An aspartate on a β-strand, with an arginine and a glutamate nearby, marked the site on the target, a hemagglutinin from Pseudomonadota (possibly a single domain of it). The binder was a helical miniprotein of 63 residues. All structures were predicted, and every effect on binding was judged from a modelled interface, with nothing measured.

Target sequence: MFSSSGTRSGIQIGDRSLIEVPSTGNAKIFSGATDVEVKQYFSQLTGSTQLPSPRSIPGKGDIYVVNTPEGNFTLRNFSSSSGQTGPAWTIDVPKAAAGTTYNPEIKFLIGNP

Starting binder: MSEQERITAIGILWSFVKDDLEAAGRPLTLKEFYRRIKKYEKKFSPEIIAGAKKMADQNMPNN

This is the structural model for those sequences.
């Protein structure tokens, strides 16, 4: 769960590693993951054996919400920051789960060149 | 309404308020969240409003 790796190390999705792309924002941003891989990562991150049904929000996109003892996690394919990053899955992580004093976001870019 | 439907509605409201703050260039803090969520009080039930505030307590800093 807690890796001994420092910052800038990649994340594991299945049998592969994704490397954080450079960003100027507060979110950790990764590329190269498929939708299936992102959902699998979110399931592992939340300790779920399967994701709940998403809610499709007209004009925005899909959102999944999982309740855990550390708080609620979200996985959504819409974000106010899409103008800067392009389309991305965004995961919101509770402070207690991340060990931070702020709401960390993890983004997976969708369909980049 | 199922428990998962309630959890999902809470997350949706929370994300709407957070997105509103980000779009307005406001700090993502509890104080700002509690101020902004009032705009949604007529659109969501009191139960869902309370849940989104609790989620903010878990996800956002105090200032």
């Amino acid at each position: 769960m807690f890796s001994s790796s420092g910052t800038r190390s990649g994340i594991q999705i299945g049998d592969r590693s994704l490397i954080e792309v450079p960003s100027t924002g507060n979110a950790k941003i990764f590329s190269g993951a498929t939708d299936v891989e992102v959902k699998q990562y979110f399931s592992q991150l939340t300790g779920s054996t399967q994701l709940p049904s998403p809610r499709s929000i007209p004009g925005k996109g899909d959102i999944y919400v999982v309740n855990t003892p550390e708080g609620n996690f979200t996985l959504r394919n819409f974000s106010s920051s899409s103008g800067q990053t392009g389309p991305a899955w965004t995961i919101d992580v509770p402070k207690a789960a991340a060990g931070t004093t702020y709401n960390p976001e993890i983004k997976f870019l969708i369909g980049n060149p | 309404m199922s428990e998962q439907e309630r959890i999902t509605a809470i997350g949706i409201l929370w994300s709407f308020v957070k997105d509103d703050l980000e779009a307005a260039g406001r700090p993502l803090t509890l104080k700002e969240f509690y101020r902004r969520i009032k705009k949604y009080e007529k659109k969501f039930s009191p139960e869902i409003i309370a849940g989104a505030k609790k989620m903010a307590d878990q996800n956002m800093p105090n200032n």

The binder's first helix lay across the target's strands, while its third reached the region around target Asn72 and Pro94. Each step mutated the current lead, meaning the best design up to that point, and was compared with it.

## Step 1: I12L/D19S

In the first helix, binder Ile12 packed against target Arg55, Ile57 and Ile63, while Asp19 only grazed target Lys60, Arg76, Ser79 and Ser80. With I12L/D19S, predicted binding was sharply reduced. The variant could not be placed reliably on the target, leaving no contacts to interpret. Either the altered branching at 12 or the lost charge near two basic residues may have been responsible.

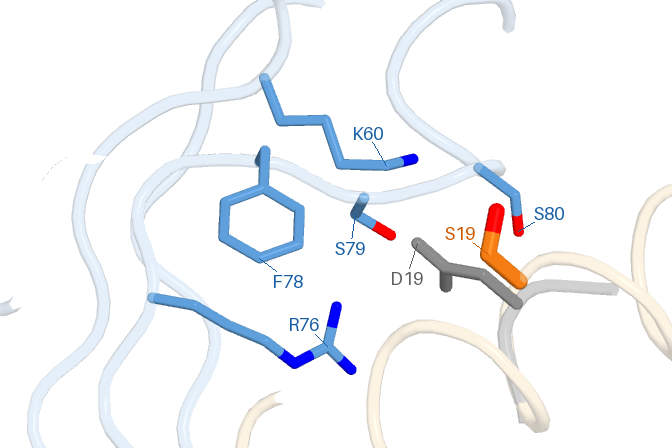
D19S is overlaid on the earlier design's pose, with the old side chain in gray, the new one in orange, and target Lys60, Arg76, Phe78, Ser79 and Ser80 in blue. Here and below, any dashes link polar atoms that lie close in one sampled model; the text counts only contacts that most of the models share.

## Step 2: W14F

Binder Trp14, also in the first helix, rested on target Asp92 and Asn103. W14F outperformed the starting design in silico and became the current lead. Phe14 retained the Asp92 contact but left Asn103, as did binder Asn59, while binder Thr8 settled against target Arg55. The smaller ring may have let the helix seat better while still offering a flat face to the strand.

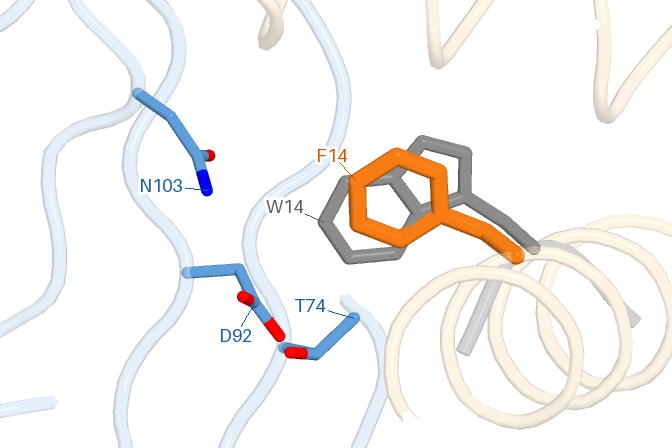
W14F is shown with target Thr74, Asp92 and Asn103.

## Step 3: K31R

Lys31, in the binder's second helix, had no lasting contact with the target. K31R was predicted to be neutral and was not kept. The arginine also stayed clear of the target, consistent with a charge-preserving swap outside the interface.

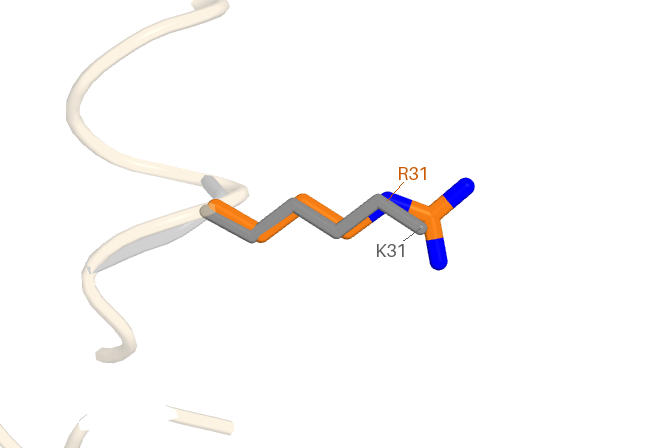
K31R is shown with no target residue near enough to draw.

## Step 4: T8Q/S15N

Binder Thr8 leaned on target Arg55, and Ser15 lightly brushed target Ile63, Thr74, Arg76 and Asp92. T8Q/S15N underperformed in silico and was dropped. Gln8 hydrogen-bonded to the backbone of target Ser53, and Asn15 packed on Ile63 and Arg76. However, binder Gln4, Phe14 and Asp19 lost their packing on target Pro52, Asp92 and Ser79, respectively. One or both larger side chains may have propped the helix away from the surface.

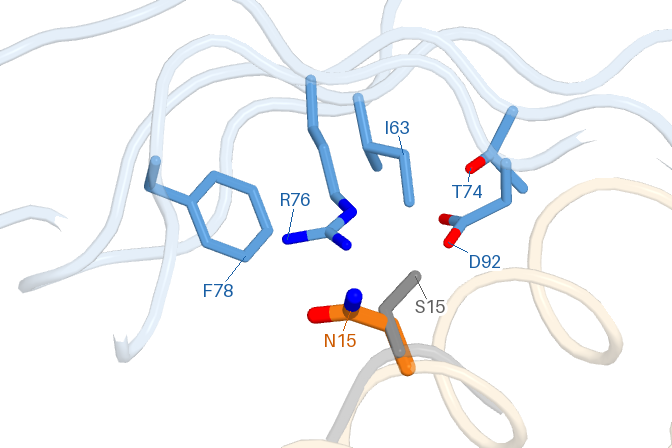
S15N is shown among target Ile63, Thr74, Arg76, Phe78 and Asp92.

## Step 5: T8V/Q58L

T8V/Q58L altered the binder threonine on target Arg55 and a third-helix glutamine whose backbone hydrogen-bonded to that of target Lys95. Predicted binding was unchanged, and the current lead stood. Val8 still packed on Arg55, and Leu58 kept the backbone bond, which needs no particular side chain. Binder Asn59 gained a hydrogen bond to the backbone of target Asn72, perhaps offsetting the contacts that binder Gln4 lost with target Pro52 and Val65.

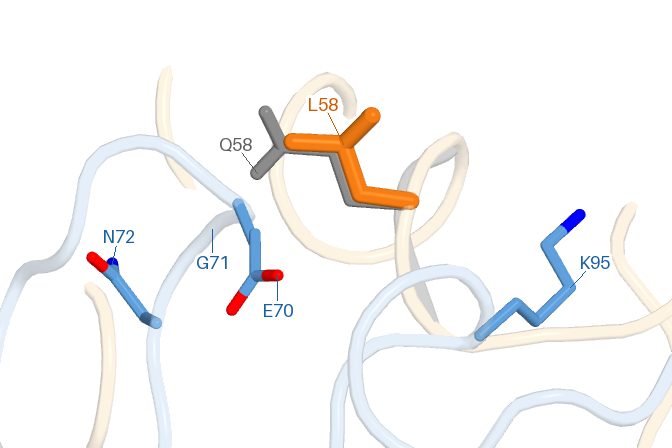
Q58L is shown beside target Glu70, Gly71, Asn72 and Lys95.

## Step 6: T8D

T8D put a negative charge where binder Thr8 met target Arg55. Predicted affinity stayed about level, so the mutation was left behind. Asp8 kept the packing and added a salt bridge to Arg55. Such ion pairs can yield little overall, because both charges must give up some surrounding water.

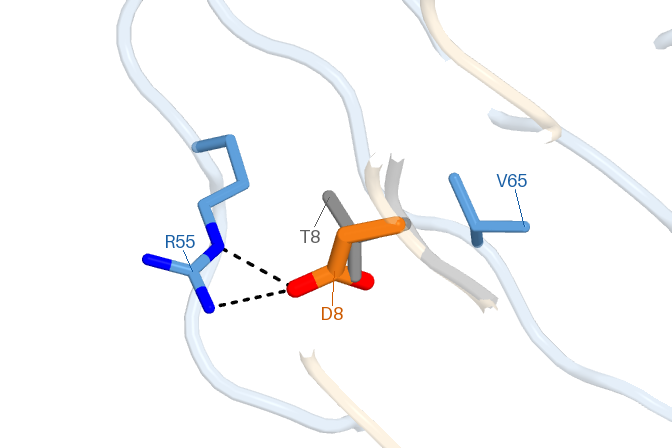
T8D is shown with target Arg55 and Val65.

## Step 7: T8I/I12A

Binder Thr8 and Ile12, a helical turn apart, both touched target Arg55, with Ile12 also covering Ile57 and Ile63. T8I/I12A was predicted to be strongly deleterious and was discarded. Ile8 maintained the Arg55 contact, but Ala12 hardly reached the target, and binder Gln4 came off target Pro52 and Val65. Leaving the nonpolar patch uncovered was the likelier cause, though the mutations were not tested separately.

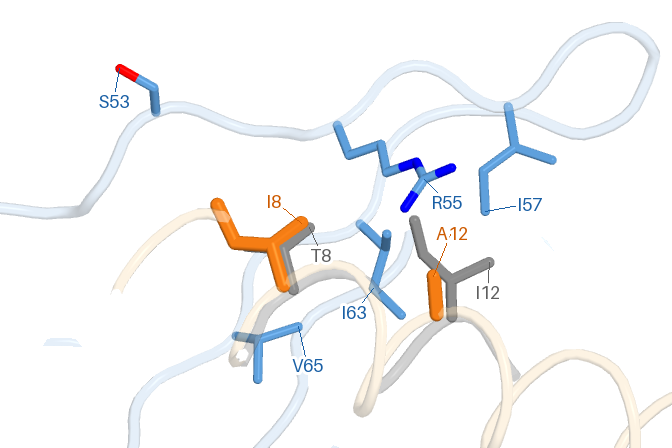
I12A and T8I are shown with target Ser53, Arg55, Ile57, Ile63 and Val65.

## Step 8: F14M

Binder Phe14 lay against target Asp92. F14M lowered predicted affinity by a wide margin, and phenylalanine stayed. Met14 found no stable partner. Binder Gln4 also lost target Pro52, and binder Asp57 and Gln58 lost their backbone hydrogen bonds with target Lys95. Since both tryptophan and phenylalanine had held Asp92, a rigid aromatic ring seemed to provide support that a flexible chain could not.

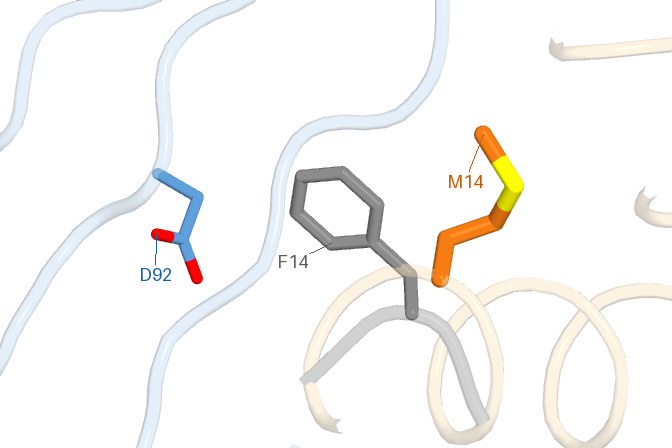
F14M is shown next to target Asp92.

## Step 9: T8N/N59H

Binder Thr8 sat on target Arg55, while Asn59, in the third helix, hovered near target Asn72, Asp92 through Lys95, and Tyr102 through Pro104. Predicted binding was improved by T8N/N59H, and both mutations entered the current lead.

Asn8 preserved the Arg55 packing. His59 hydrogen-bonded to the backbones of target Asn72 and Val93 and packed against Asp92, Val93 and Pro94. Neighboring binder Gln58 gained packing on target Gly71 and a hydrogen bond to the Asn72 backbone. An imidazole combines a flat surface with hydrogen-bonding nitrogens, which plausibly suited this exposed backbone, although a contribution from Asn8 could not be excluded.

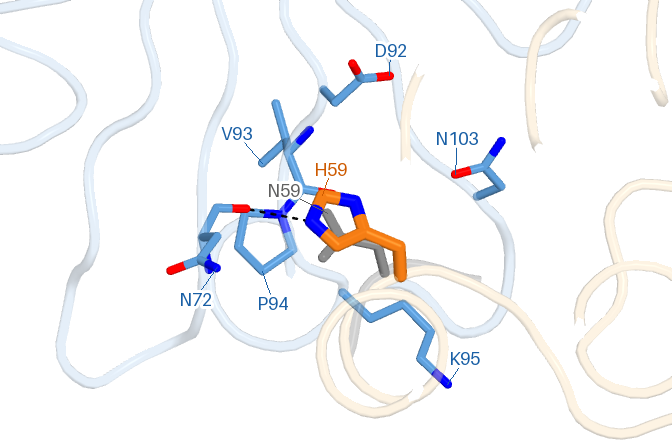
N59H is shown with target Asn72, Asp92, Val93, Pro94, Lys95 and Asn103.

## Step 10: K18R/E22D

Binder Lys18, in the first helix, formed salt bridges with target Asp92 and Glu105 and hydrogen-bonded to Asn103, despite the nearby positive charge of Arg76. Binder Glu22 hydrogen-bonded to target Ser80, close to the like-charged Glu105. K18R/E22D badly underperformed the current lead in silico and was rejected.

Asp22 kept the Ser80 bond. Arg18 still paired with Glu105 and remained near Arg76, but lost Asp92 and Asn103. Packing by binder Asn8, Ser15 and Asp19 also disappeared. The broad guanidinium group probably fitted poorly where lysine's compact amine had reached both acids, though the shorter Asp22 may have contributed.

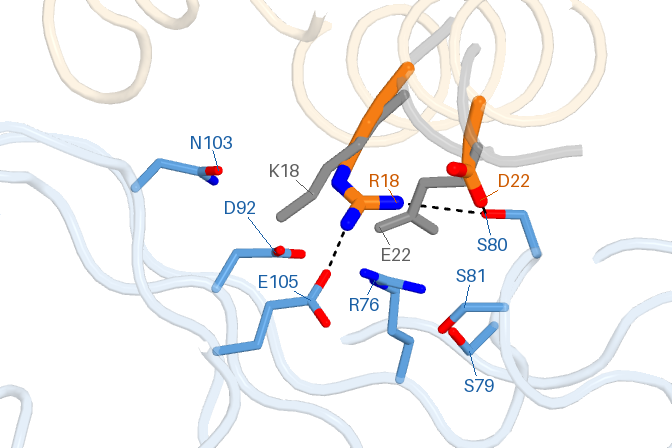
K18R and E22D are shown with target Arg76, Ser79, Ser80, Ser81, Asp92, Asn103 and Glu105.

## Step 11: E5I/F16H

In the first helix, binder Glu5 made no persistent target contact, whereas Phe16 packed on target Ile57 and Lys60. Predicted affinity was much lower for E5I/F16H, which was set aside. Ile5 remained out of contact. His16 touched both former partners and added a hydrogen bond to Lys60, while binder Asp19 traded packing on target Ser79 for a salt bridge with Lys60. These contacts did not explain the drop. A polar ring may have suited Ile57 poorly, or Ile5 may have affected the helix itself.

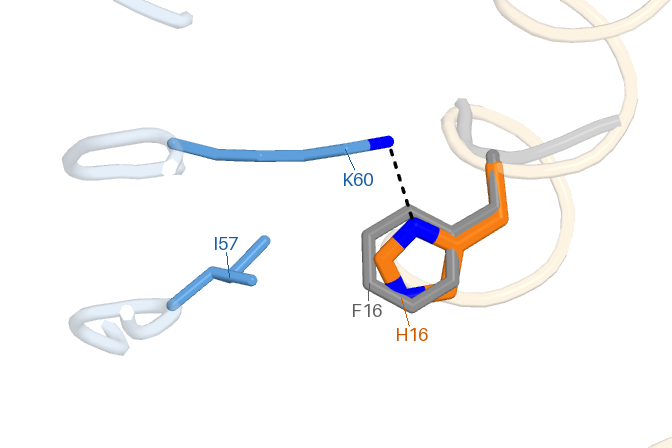
F16H is shown against target Ile57 and Lys60.

## Step 12: I12M/A23L

Binder Ile12 covered target Arg55, Ile57 and Ile63, and Ala23, farther along the same helix, only skimmed target Ser80. I12M/A23L was predicted to be beneficial and was carried forward as the current lead.

Met12 packed on Arg55 and Ile57, no longer on Ile63, and Leu23 packed on Ser80. Binder Asn8 gained a hydrogen bond to the backbone of target Ser53 and binder Ser15 packed on target Arg76, while binder Ile7 left target Asn67. Flexible methionine may have helped the helix settle, and leucine extended its reach along the loop, but their contributions could not be separated.

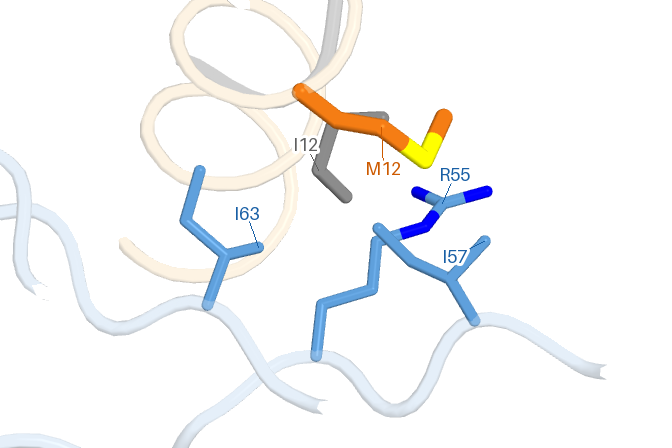
I12M is shown with target Arg55, Ile57 and Ile63.

## Step 13: E5D

Binder Glu5 now lay at the fringe of target Arg55. E5D left predicted binding essentially unchanged and was not adopted. Asp5 was just as peripheral, so the length of this acidic side chain seemed to matter little.

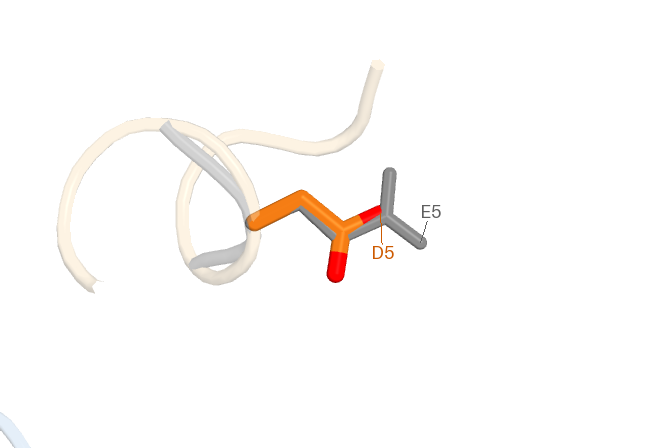
E5D is shown without target residues, as none lay close enough to draw.

## Step 14: M12W/S15E

Binder Met12 rested on target Arg55 and Ile57, and Ser15 on target Arg76 and Phe78. M12W/S15E greatly reduced predicted binding, and neither mutation was retained.

Trp12 spread onto target Lys60 and Phe78. Glu15 formed a salt bridge with Arg76 but brought its charge close to target Asp92. Despite some new polar contacts elsewhere, binder Phe14 lost Asp92, and Phe16 lost Ile57 and Lys60. The added bulk likely displaced these rings, possibly compounded by repulsion between the acids.

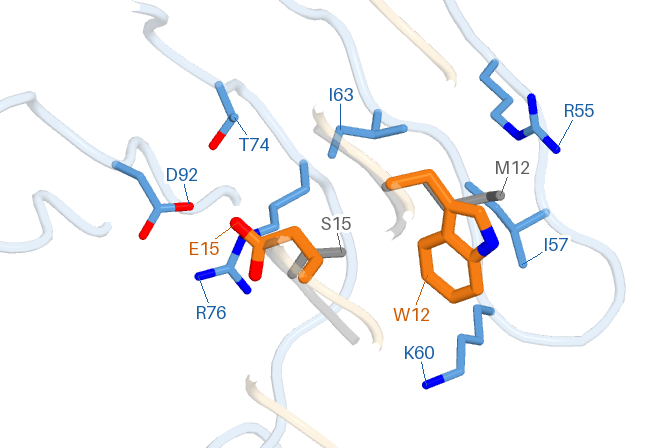
M12W and S15E are shown with target Arg55, Ile57, Lys60, Ile63, Thr74, Arg76 and Asp92.

## Step 15: F14L/K18R

Binder Phe14 and Lys18 both engaged target Asp92, with the lysine also holding Asn103 and Glu105. F14L/K18R proved strongly deleterious in the prediction, leaving the current lead in place. No reliable bound arrangement emerged. The result was consistent with a need for the ring, the lysine or both, as steps 8 and 10 had suggested.

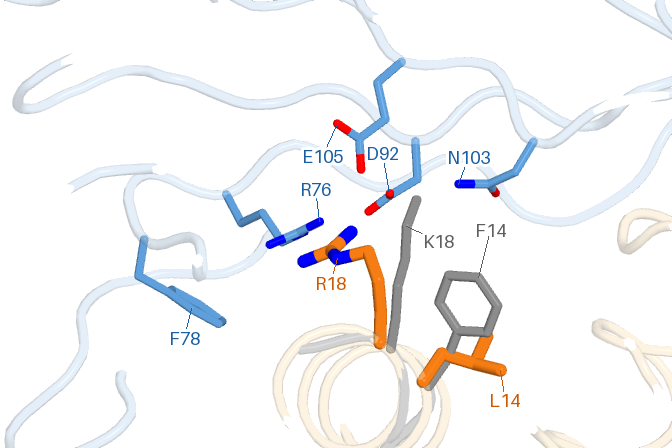
F14L and K18R are overlaid on the earlier design's pose, with target Arg76, Phe78, Asp92, Asn103 and Glu105.

## Step 16: R6Y/H59N

Binder Arg6, in the first helix, had no regular target partner, while His59 engaged target Asn72, Asp92, Val93 and Pro94. R6Y/H59N fell far short of the current lead in silico and was not kept. Tyr6 also made no steady contact. Asn59 retained only the hydrogen bond to the Val93 backbone, and binder Lys18, Leu28 and Gln58 lost packing on target Glu105, Asn103 and Gly71, respectively. Together with step 9, this pointed to histidine as an anchor, although an indirect effect of Tyr6 remained possible.

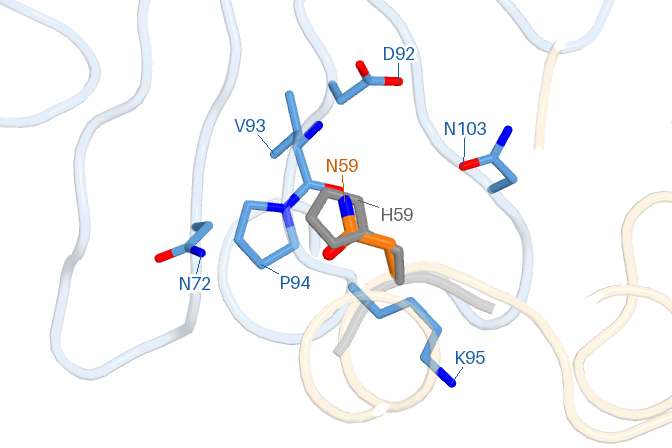
H59N is shown with target Asn72, Asp92, Val93, Pro94, Lys95 and Asn103.

## The resulting design

The best design came from step 12 and carried T8N/I12M/W14F/A23L/N59H. Its interface was modelled with confidence, and it far outperformed the starting binder in silico.

Final binder: MSEQERINAIGMLFSFVKDDLELAGRPLTLKEFYRRIKKYEKKFSPEIIAGAKKMADQHMPNN

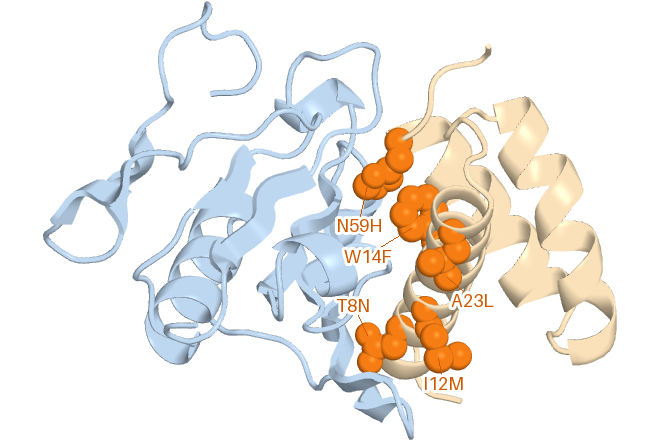
The whole final complex is shown with the target in pale blue, the binder in pale orange, and side chains that differ from the start as orange spheres.

## What the predictions favored

The predictions favored a binder gathered around target Asp92: phenylalanine at 14 against it, lysine at 18 bridging it and Glu105, and histidine at 59 reaching the nearby backbone of Asn72 and Val93. Only the preference at 14 was isolated by single mutations, so the others were inferred from pairs.

Along the rest of the first helix, the better-ranked designs had methionine at 12 and phenylalanine at 16 over target Ile57, a small serine at 15, and Asp19, Glu22 and Leu23 facing the loop around target Ser80. Position 8 accepted several small side chains against target Arg55, and conservative swaps at 5 and 31 made little predicted difference.

The predictions disfavored a nonaromatic residue at 14. They also disfavored variants containing arginine at 18, histidine at 16, larger residues at 15, or alanine, tryptophan or leucine at 12, each tested only alongside another mutation. Added salt bridges and hydrogen bonds did not in themselves raise predicted affinity, and designs generally fared better when they preserved the packing of the first helix against the target.